# Fitting a nanobody to a lysine-rich strand and helix

The target is a stress-response A/B barrel domain-containing protein from Verrucomicrobiota.

Target sequence: MIHNVYFWLKKEVTAEQRATFESELKLLPKISYLASGAVGKPAATEARPVTDHSFDYSLSLTFKTMAEHVFYQGDCPDHKRFVDKCKPLFEKVIVYDTEELA

Starting nanobody, numbered straight along the chain: QVQLVESGGGLVQAGGSLRLSCAASGFNYRVWRMEWYRQAPGKEREGVAEIYGGGHGTRYADSVKGRFTISRDNAKNTVYLQMNSLKPEDTAVYYCNVEAAENPSTMLFYWGQGTQVTVSA

The predicted pose of the binder on its target:
Amino acid sequence: MIHNVYFWLKKEVTAEQRATFESELKLLPKISYLASGAVGKPAATEARPVTDHSFDYSLSLTFKTMAEHVFYQGDCPDHKRFVDKCKPLFEKVIVYDTEELA
Amino acid sequence: QVQLVESGGGLVQAGGSLRLSCAASGFNYRVWRMEWYRQAPGKEREGVAEIYGGGHGTRYADSVKGRFTISRDNAKNTVYLQMNSLKPEDTAVYYCNVEAAENPSTMLFYWGQGTQVTVSA
Repeated sequence: MIHNVYFWLKKEVTAEQRATFESELKLLPKISYLASGAVGKPAATEARPVTDHSFDYSLSLTFKTMAEHVFYQGDCPDHKRFVDKCKPLFEKVIVYDTEELA
Repeated sequence: QVQLVESGGGLVQAGGSLRLSCAASGFNYRVWRMEWYRQAPGKEREGVAEIYGGGHGTRYADSVKGRFTISRDNAKNTVYLQMNSLKPEDTAVYYCNVEAAENPSTMLFYWGQGTQVTVSA
């Protein structure tokens, strides 16, 4: 299953705080039990009505099983570290969890 | 209009107790989680206690386990932090945080202004 997250940071976030957010975000794809992971920013694609470039950062994590996703959300120390350090910077978060079509 | 009203901070001697309150109002959204964070001088803000799932689940930082208790009044959307056996290390500004679902996939994050807790030796 794929866990997709889009972050909007508060307007008051300083350059230093933003650098900290990026550093912490980049650690998440390195979690050893993941099938894959990536982080990003809005790509410089054409501004279309169906294209939302308003987010600040994205996270995509692919888990091998639903149990791994449950562990990530509830008990994973790497996820807890990210939340503790970065949640004060969040204004808005959108989550899209998807299952692969067979 | 969303409002978070914090109260209950103050000065207390080591070993004493305080009870913090955070009343959340003006939400058109489902309140999913209510939390207390704290920030001591020169330190990063840290999560202290959280309550979620309508009050069903709680979690505590190791440094406060057994001394602090978080509770929630669902009818009032008010979260409480009972702080017992206070130590000078608990001195910090305590912040209320509310996570509210705007819709199934979207979470909004609200913070109070903070209330000072000072624990003297």

Nothing here was tested at the bench: the structures, and every effect on binding, are a model's predictions.

## The tip of CDR3

The first variant carried three mutations in CDR3, the nanobody's longest binding loop: N to Y at position 97, L to W at position 108 and F to D at position 109. It is predicted to bind more weakly than the starting design, which stayed the current lead. In that lead, N97 hydrogen-bonded to the target's K87, L108 lay against K92, and F109 covered K87, F90, K92 and V93. The variant's own pose was too uncertain to say what replaced these contacts. A likely cost was the broad aromatic surface of F109, which a small, charged aspartate cannot supply, but the three changes were not separated.

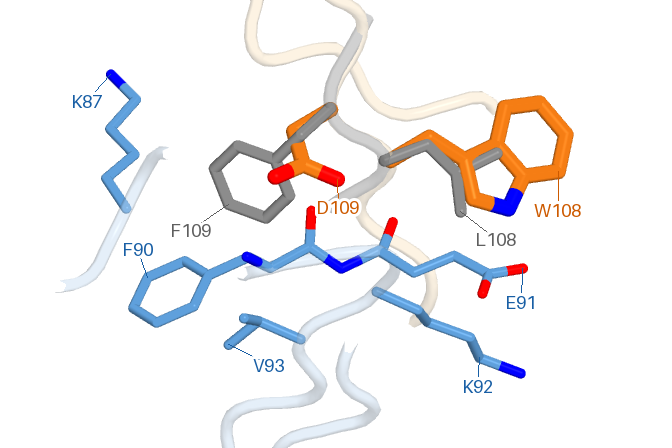
Close-up of L108W and F109D laid onto the earlier design's pose, with the old side chains gray, the new ones orange and target residues K87, F90, E91, K92 and V93 blue. Only one of the repeated predictions is pictured each time, with dashes for its possible hydrogen bonds; some don't hold up in repeat predictions, and the text doesn't count them.

Next came M to W at position 107, L to Q at position 108 and F to M at position 109. Predicted binding was again weaker, and the lead did not change. M107 had paired backbone to backbone with V93, in the target's strand, while its neighbors L108 and F109 made the side-chain contacts already described. The model gave no dependable placement for the new residues. Methionine is greasy but not aromatic, so F109 may again have been the main loss, though the other two mutations could have contributed.

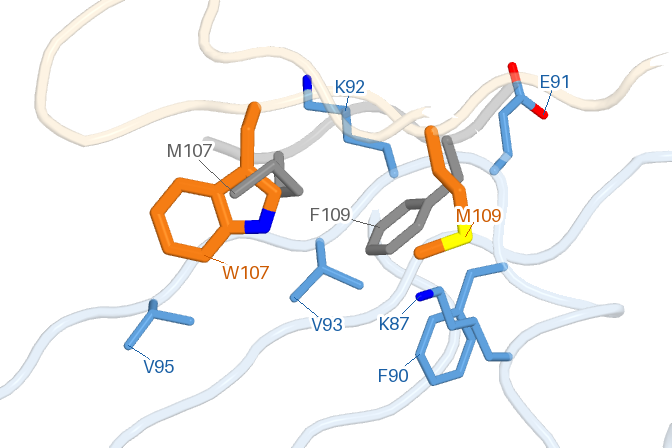
Close-up of M107W and F109M laid onto the earlier design's pose, with target residues K87, F90, E91, K92, V93 and V95.

A third variant combined N to D at position 97, L to T at position 108 and F to L at position 109. Predicted affinity fell once more, leaving the starting design in front. An aspartate at 97 might be expected to suit the target's positively charged K87, yet any such benefit did not rescue the trio. The interface was not modelled reliably enough to show where the new side chains went. Both T108 and L109 are smaller than the residues they replaced, so lost contact area is a reasonable inference.

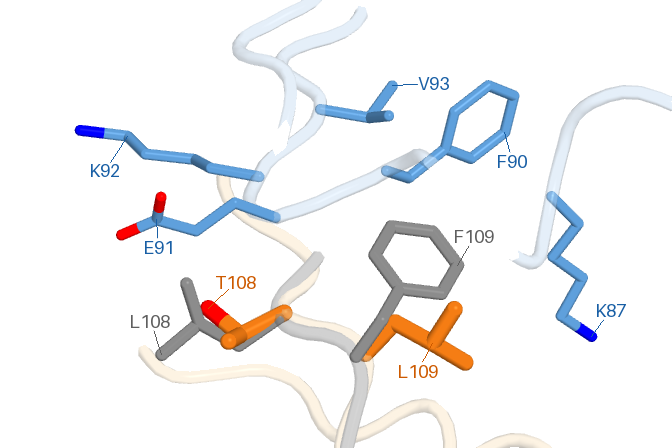
Close-up of L108T and F109L laid onto the earlier design's pose, with target residues K87, F90, E91, K92 and V93.

The following variant left F109 alone and changed its two neighbors: M to Y at position 107 and L to Y at position 108. It is predicted to strengthen binding, and it became the current lead. Y107 kept the backbone pairing with V93, and Y108 still lay against K92. Elsewhere, the backbone of the binder's G47 gained a hydrogen bond to the target's D84. Tyrosine offers both an aromatic ring and a polar hydroxyl, which may suit the long, charged side chain of K92 better than leucine does. The two mutations were made together, so neither can claim the gain.

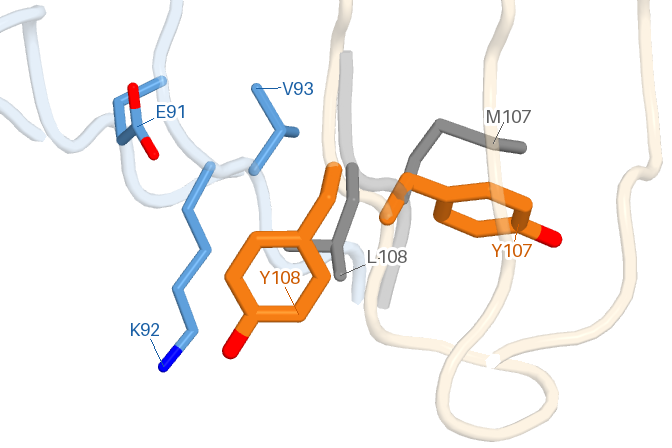
Close-up of M107Y and L108Y, with target residues E91, K92 and V93.

## The framework beside D84

Attention now moves to the binder's framework, with N to T at position 28 in CDR1, E to V at position 46 and V to I at position 48. Predicted binding was stronger, and all three mutations were carried forward. Only position 46 touched the target directly. E46 had made slight contact with D84, whereas V46 rested firmly against it. G47 added a backbone hydrogen bond to K80, but Y37 lost its contact with K87 and R45 its contact with P88. Removing one of two like negative charges, E46 near D84, is a plausible source of the gain, although the other two mutations may have helped.

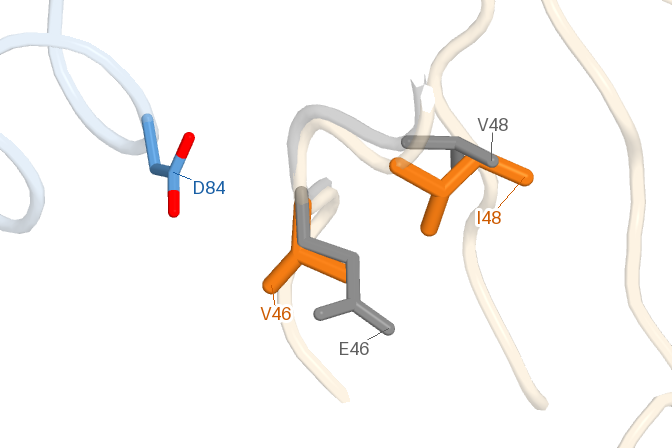
Close-up of E46V and V48I, with target residue D84.

## The body of CDR3

A single mutation followed, A to L at position 100. Predicted affinity rose, and the variant became the current lead. Neither the old alanine nor the new leucine had a lasting contact with the target. Around them, R45 returned to P88 while N97 gave up its hydrogen bond to K87. Those shifts do not clearly explain the improvement. Leucine's larger hydrophobic side chain may help the loop pack within the nanobody itself, but that is only a guess.

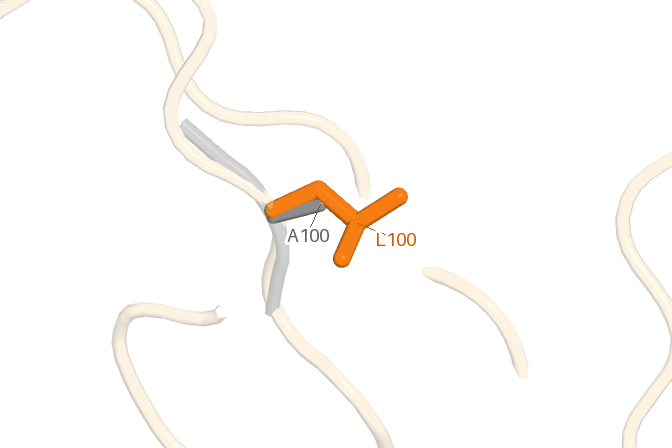
Close-up of A100L, with no target residue close enough to be drawn.

Another single mutation, E to P at position 102, left predicted binding about level, so the lead was kept without it. Position 102 made no lasting contact before or after. Y107 did gain contact with V95 in the target's strand, but this brought no clear change in the prediction. Proline can restrict a loop's shape, and here the loop seemed to tolerate it.

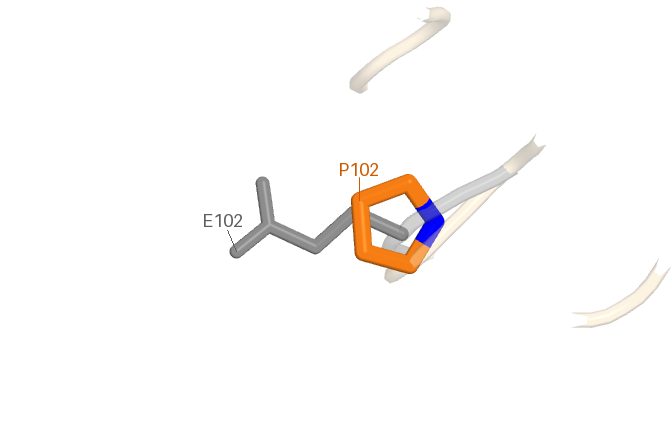
Close-up of E102P, with no target residue close enough to be drawn.

The CDR3 tip then changed at three adjacent positions: Y to L at 107, Y to P at 108 and F to Y at 109. This variant is predicted to weaken binding by a large margin, and it was not kept. In the lead, F109 also used its backbone to hydrogen-bond with K10 and to pair with E91, alongside its contacts with K87, F90, K92 and V93. In the variant, the nanobody sat somewhere else on the target. L107 now met R18, A19 and E22, P108 met A15, and Y109 had no lasting contact. Proline's stiffness may have disrupted the tip, but the trio cannot show which mutation moved the binder.

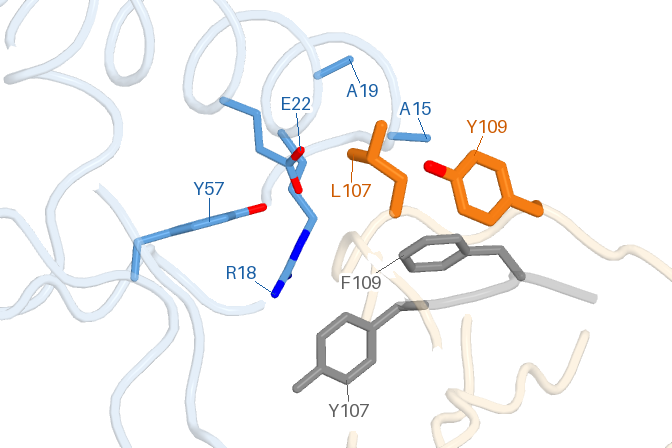
Close-up of Y107L and F109Y with the old binder laid onto the new pose, showing target residues A15, R18, A19, E22 and Y57.

Position 105 was changed on its own, from S to V. The prediction was roughly unchanged, and serine stayed in the lead. S105 paired through its backbone with V95, and V105 preserved that pairing while its side chain added contacts with I94, V95 and Y96. At the same time, R45 lost P88, and R59 lost its side-chain hydrogen bond to the backbone of G74. Valine's extra hydrophobic contact may simply have been offset by those losses.

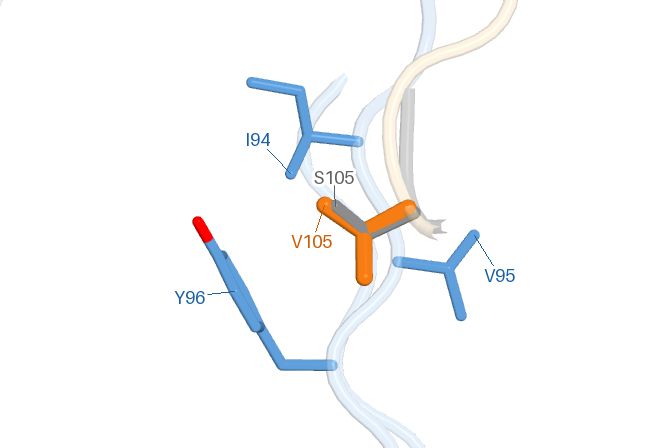
Close-up of S105V, with target residues I94, V95 and Y96.

## CDR1, CDR2 and the edges of CDR3

One variant spread its mutations over three loops: Y to E at position 29, Y to L at position 52 and N to T at position 97. Predicted affinity held about steady, so none was adopted. Positions 29 and 52 had no lasting target contact with either residue. N97 had only a marginal contact with K87 by this stage, and T97 had none. R45 also came away from P88. The small effect fits the modest role of all three positions, though opposing effects could be hidden in the combination.

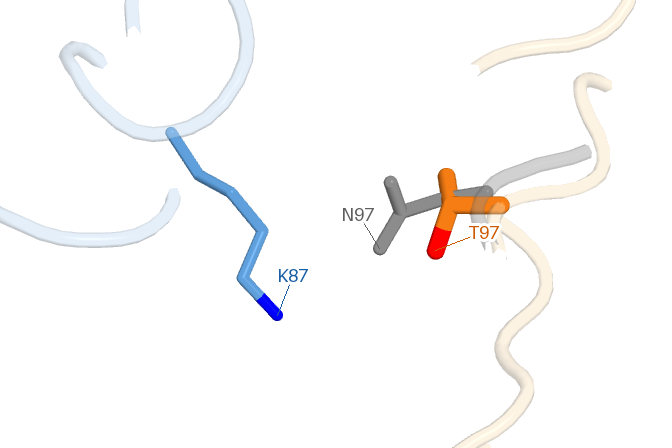
Close-up of N97T, with target residue K87.

Position 105 came up again, this time with S to W. Predicted binding was weaker, and the lead stayed put. W105 kept the backbone pairing with V95 and set its side chain against Y96, so the listed contacts do not account for the drop. Size may be the difference: tryptophan is far bulkier than serine, or than the valine that had been roughly neutral here.

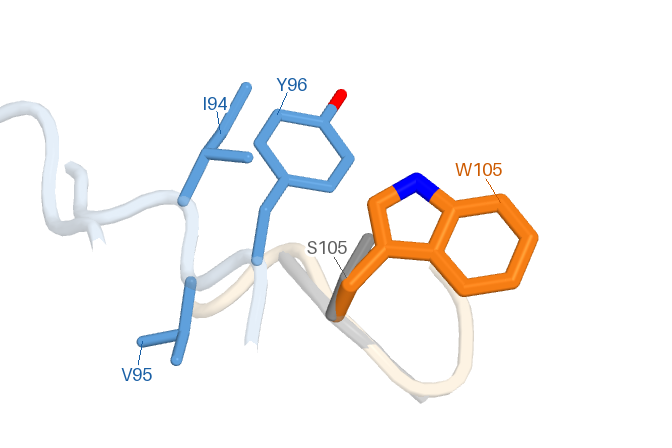
Close-up of S105W, with target residues I94, V95 and Y96.

The next combination was Y to L at position 52, G to N at position 54 and E to P at position 102. It was predicted to bind about as well as the lead, which remained unchanged. None of the three positions touched the target steadily before or after, so a muted result is unsurprising.

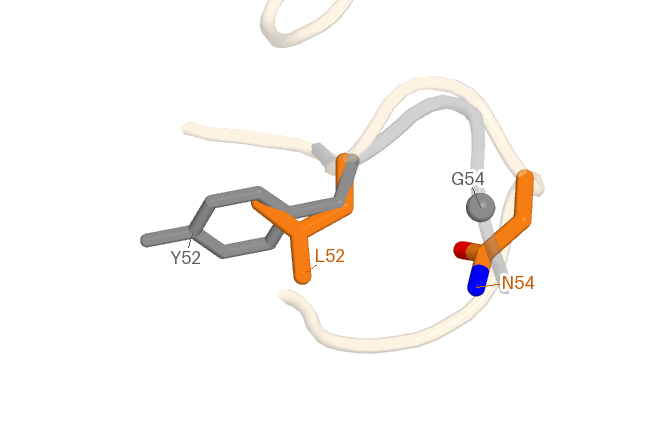
Close-up of Y52L and G54N, with no target residue close enough to be drawn.

## Side chains at D84, K92 and I94

Two contact positions changed together: V to M at position 46 and Y to F at position 108. The pair is predicted to weaken binding, and the lead kept both original residues. M46 had only a glancing contact with D84, where V46 had been well settled. F108 still lay against K92, but without tyrosine's hydroxyl. The poorer fit at D84 is one possible reason, and the lost hydroxyl is another.

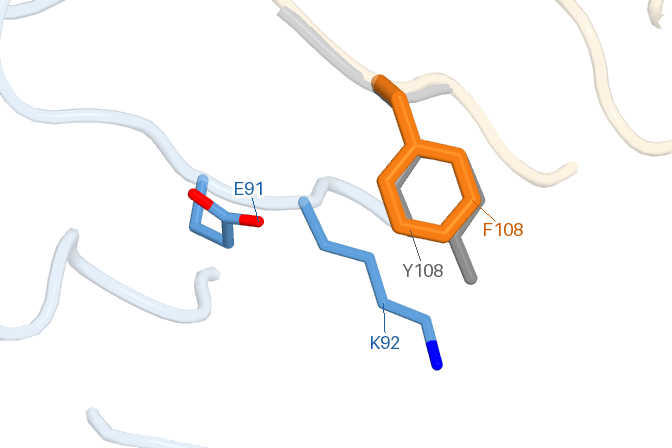
Close-up of Y108F, with target residues E91 and K92.

T to W at position 106 was tested alone, and predicted affinity fell sharply. The lead therefore kept T106, whose side chain rested against K92 and I94. With tryptophan there, the model could no longer place the interface with confidence. Since nothing else had changed, the loss belongs to this mutation, and the likeliest reason is that the much larger side chain does not fit.

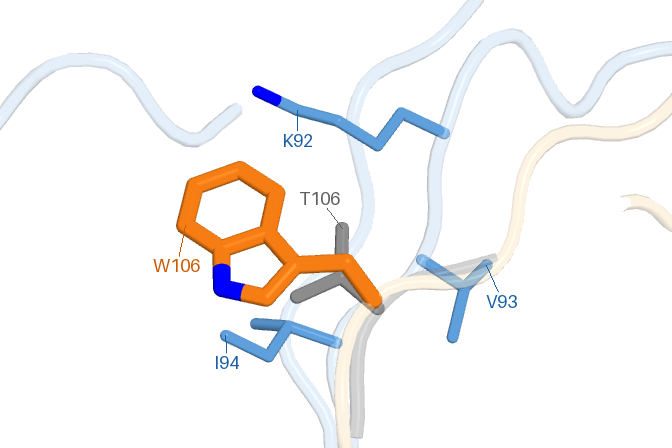
Close-up of T106W, with target residues K92, V93 and I94.

## Loop residues away from the contact surface

This variant joined R to P at position 30 in CDR1, G to N at position 54 in CDR2 and E to P at position 102 in CDR3. Predicted binding was stronger, and all three mutations entered the lead. None of these residues, old or new, held a steady contact with the target. Y107 gained contact with V95, but it had done so with E102P alone, when the prediction barely moved. Losing the positive charge of R30 may help against a lysine-rich surface, but R30P was never tested by itself.

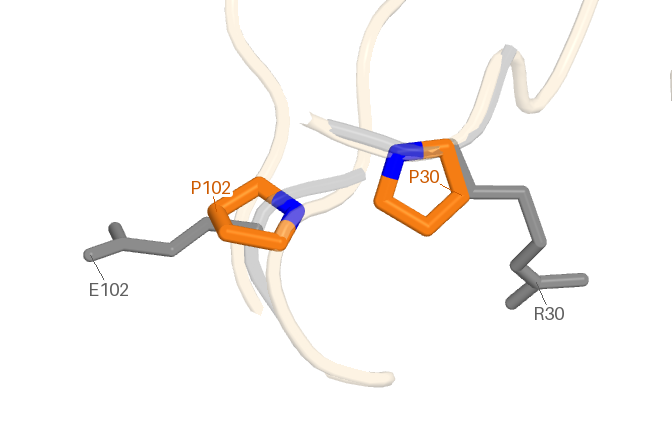
Close-up of R30P and E102P, with no target residue close enough to be drawn.

## Backbone contacts from G47 to F109

G to P at position 47 was paired with F to L at position 109. The result was a large predicted loss of binding, and the lead was retained. G47 had been hydrogen-bonding through its backbone to K80 and D84, while F109 combined its backbone bonds with broad side-chain contact. No trustworthy pose emerged for the variant. Proline's backbone is stiffer than glycine's and less able to hydrogen-bond, a probable problem at 47, but the change at F109 may share the blame.

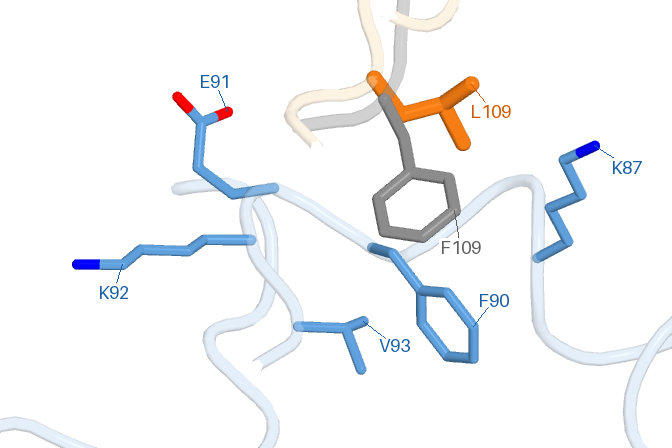
Close-up of F109L, with target residues K87, F90, E91, K92 and V93.

Three CDR3 mutations came next: N to A at position 97, S to D at position 105 and Y to H at position 107. Predicted affinity dropped by a wide margin, so the lead was unchanged. S105 and Y107 had paired through their backbones with V95 and V93, and their side chains had touched Y96 and V95 respectively. The variant's interface could not be modelled clearly. A charged aspartate beside V95 and Y96 is a plausible culprit, but the mutations were not tested separately.

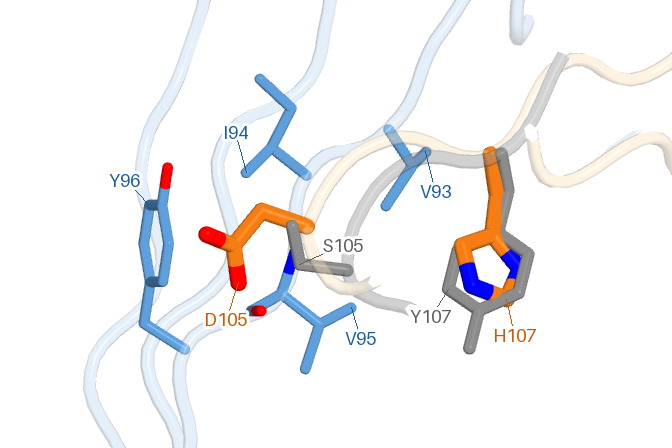
Close-up of S105D and Y107H laid onto the earlier design's pose, with target residues V93, I94, V95 and Y96.

That was the last variant, so the lead from the R30P, G54N and E102P combination is the overall best. It is predicted to bind far better than the starting design, with moderate confidence in its modelled interface.

Best design: QVQLVESGGGLVQAGGSLRLSCAASGFTYPVWRMEWYRQAPGKERVGIAEIYGNGHGTRYADSVKGRFTISRDNAKNTVYLQMNSLKPEDTAVYYCNVELAPNPSTYYFYWGQGTQVTVSA

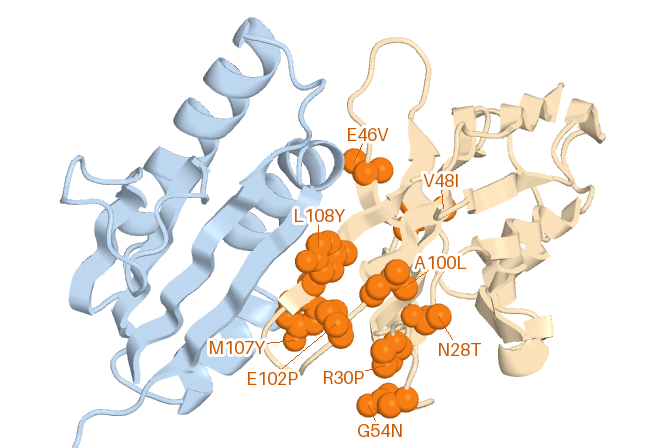
The whole final complex, with the target pale blue, the binder pale orange and the side chains that differ from the start shown as orange spheres.

## What this target wants from a binder

The predictions favor a CDR3 that runs along the target's strand, with the backbones of S105, Y107 and F109 pairing with V95, V93 and E91. F109 looks like the anchor. Every variant that replaced it, with D, M, L or Y, was predicted to be weaker, although other mutations were always present. Tyrosines at 107 and 108 are favored as a pair, the second lying against K92.

Side-chain size matters nearby. Position 106 favors a small residue such as threonine, and tryptophan there was clearly costly. Position 105 accepted serine or valine, but not tryptophan, and aspartate appeared only in a variant that did badly.

On the framework, the predictions favor keeping G47, whose backbone reaches K80 and D84, and a compact hydrophobic residue such as valine at 46 beside D84. Proline at 47 and methionine at 46 both appeared in weaker pairs, so neither is condemned alone.

The target's lysines call for negative charge. E35 and E99 form salt bridges with K87, and E44 does so with K85. None of them was varied, so their value is inferred from the modelled contacts. R33 sits close to K87 with the same charge, making it a sensible position to test next.

Finally, residues without target contacts can still matter. Leucine at 100 helped on its own, and proline at 30 arrived in a stronger combination, for reasons the contacts do not settle.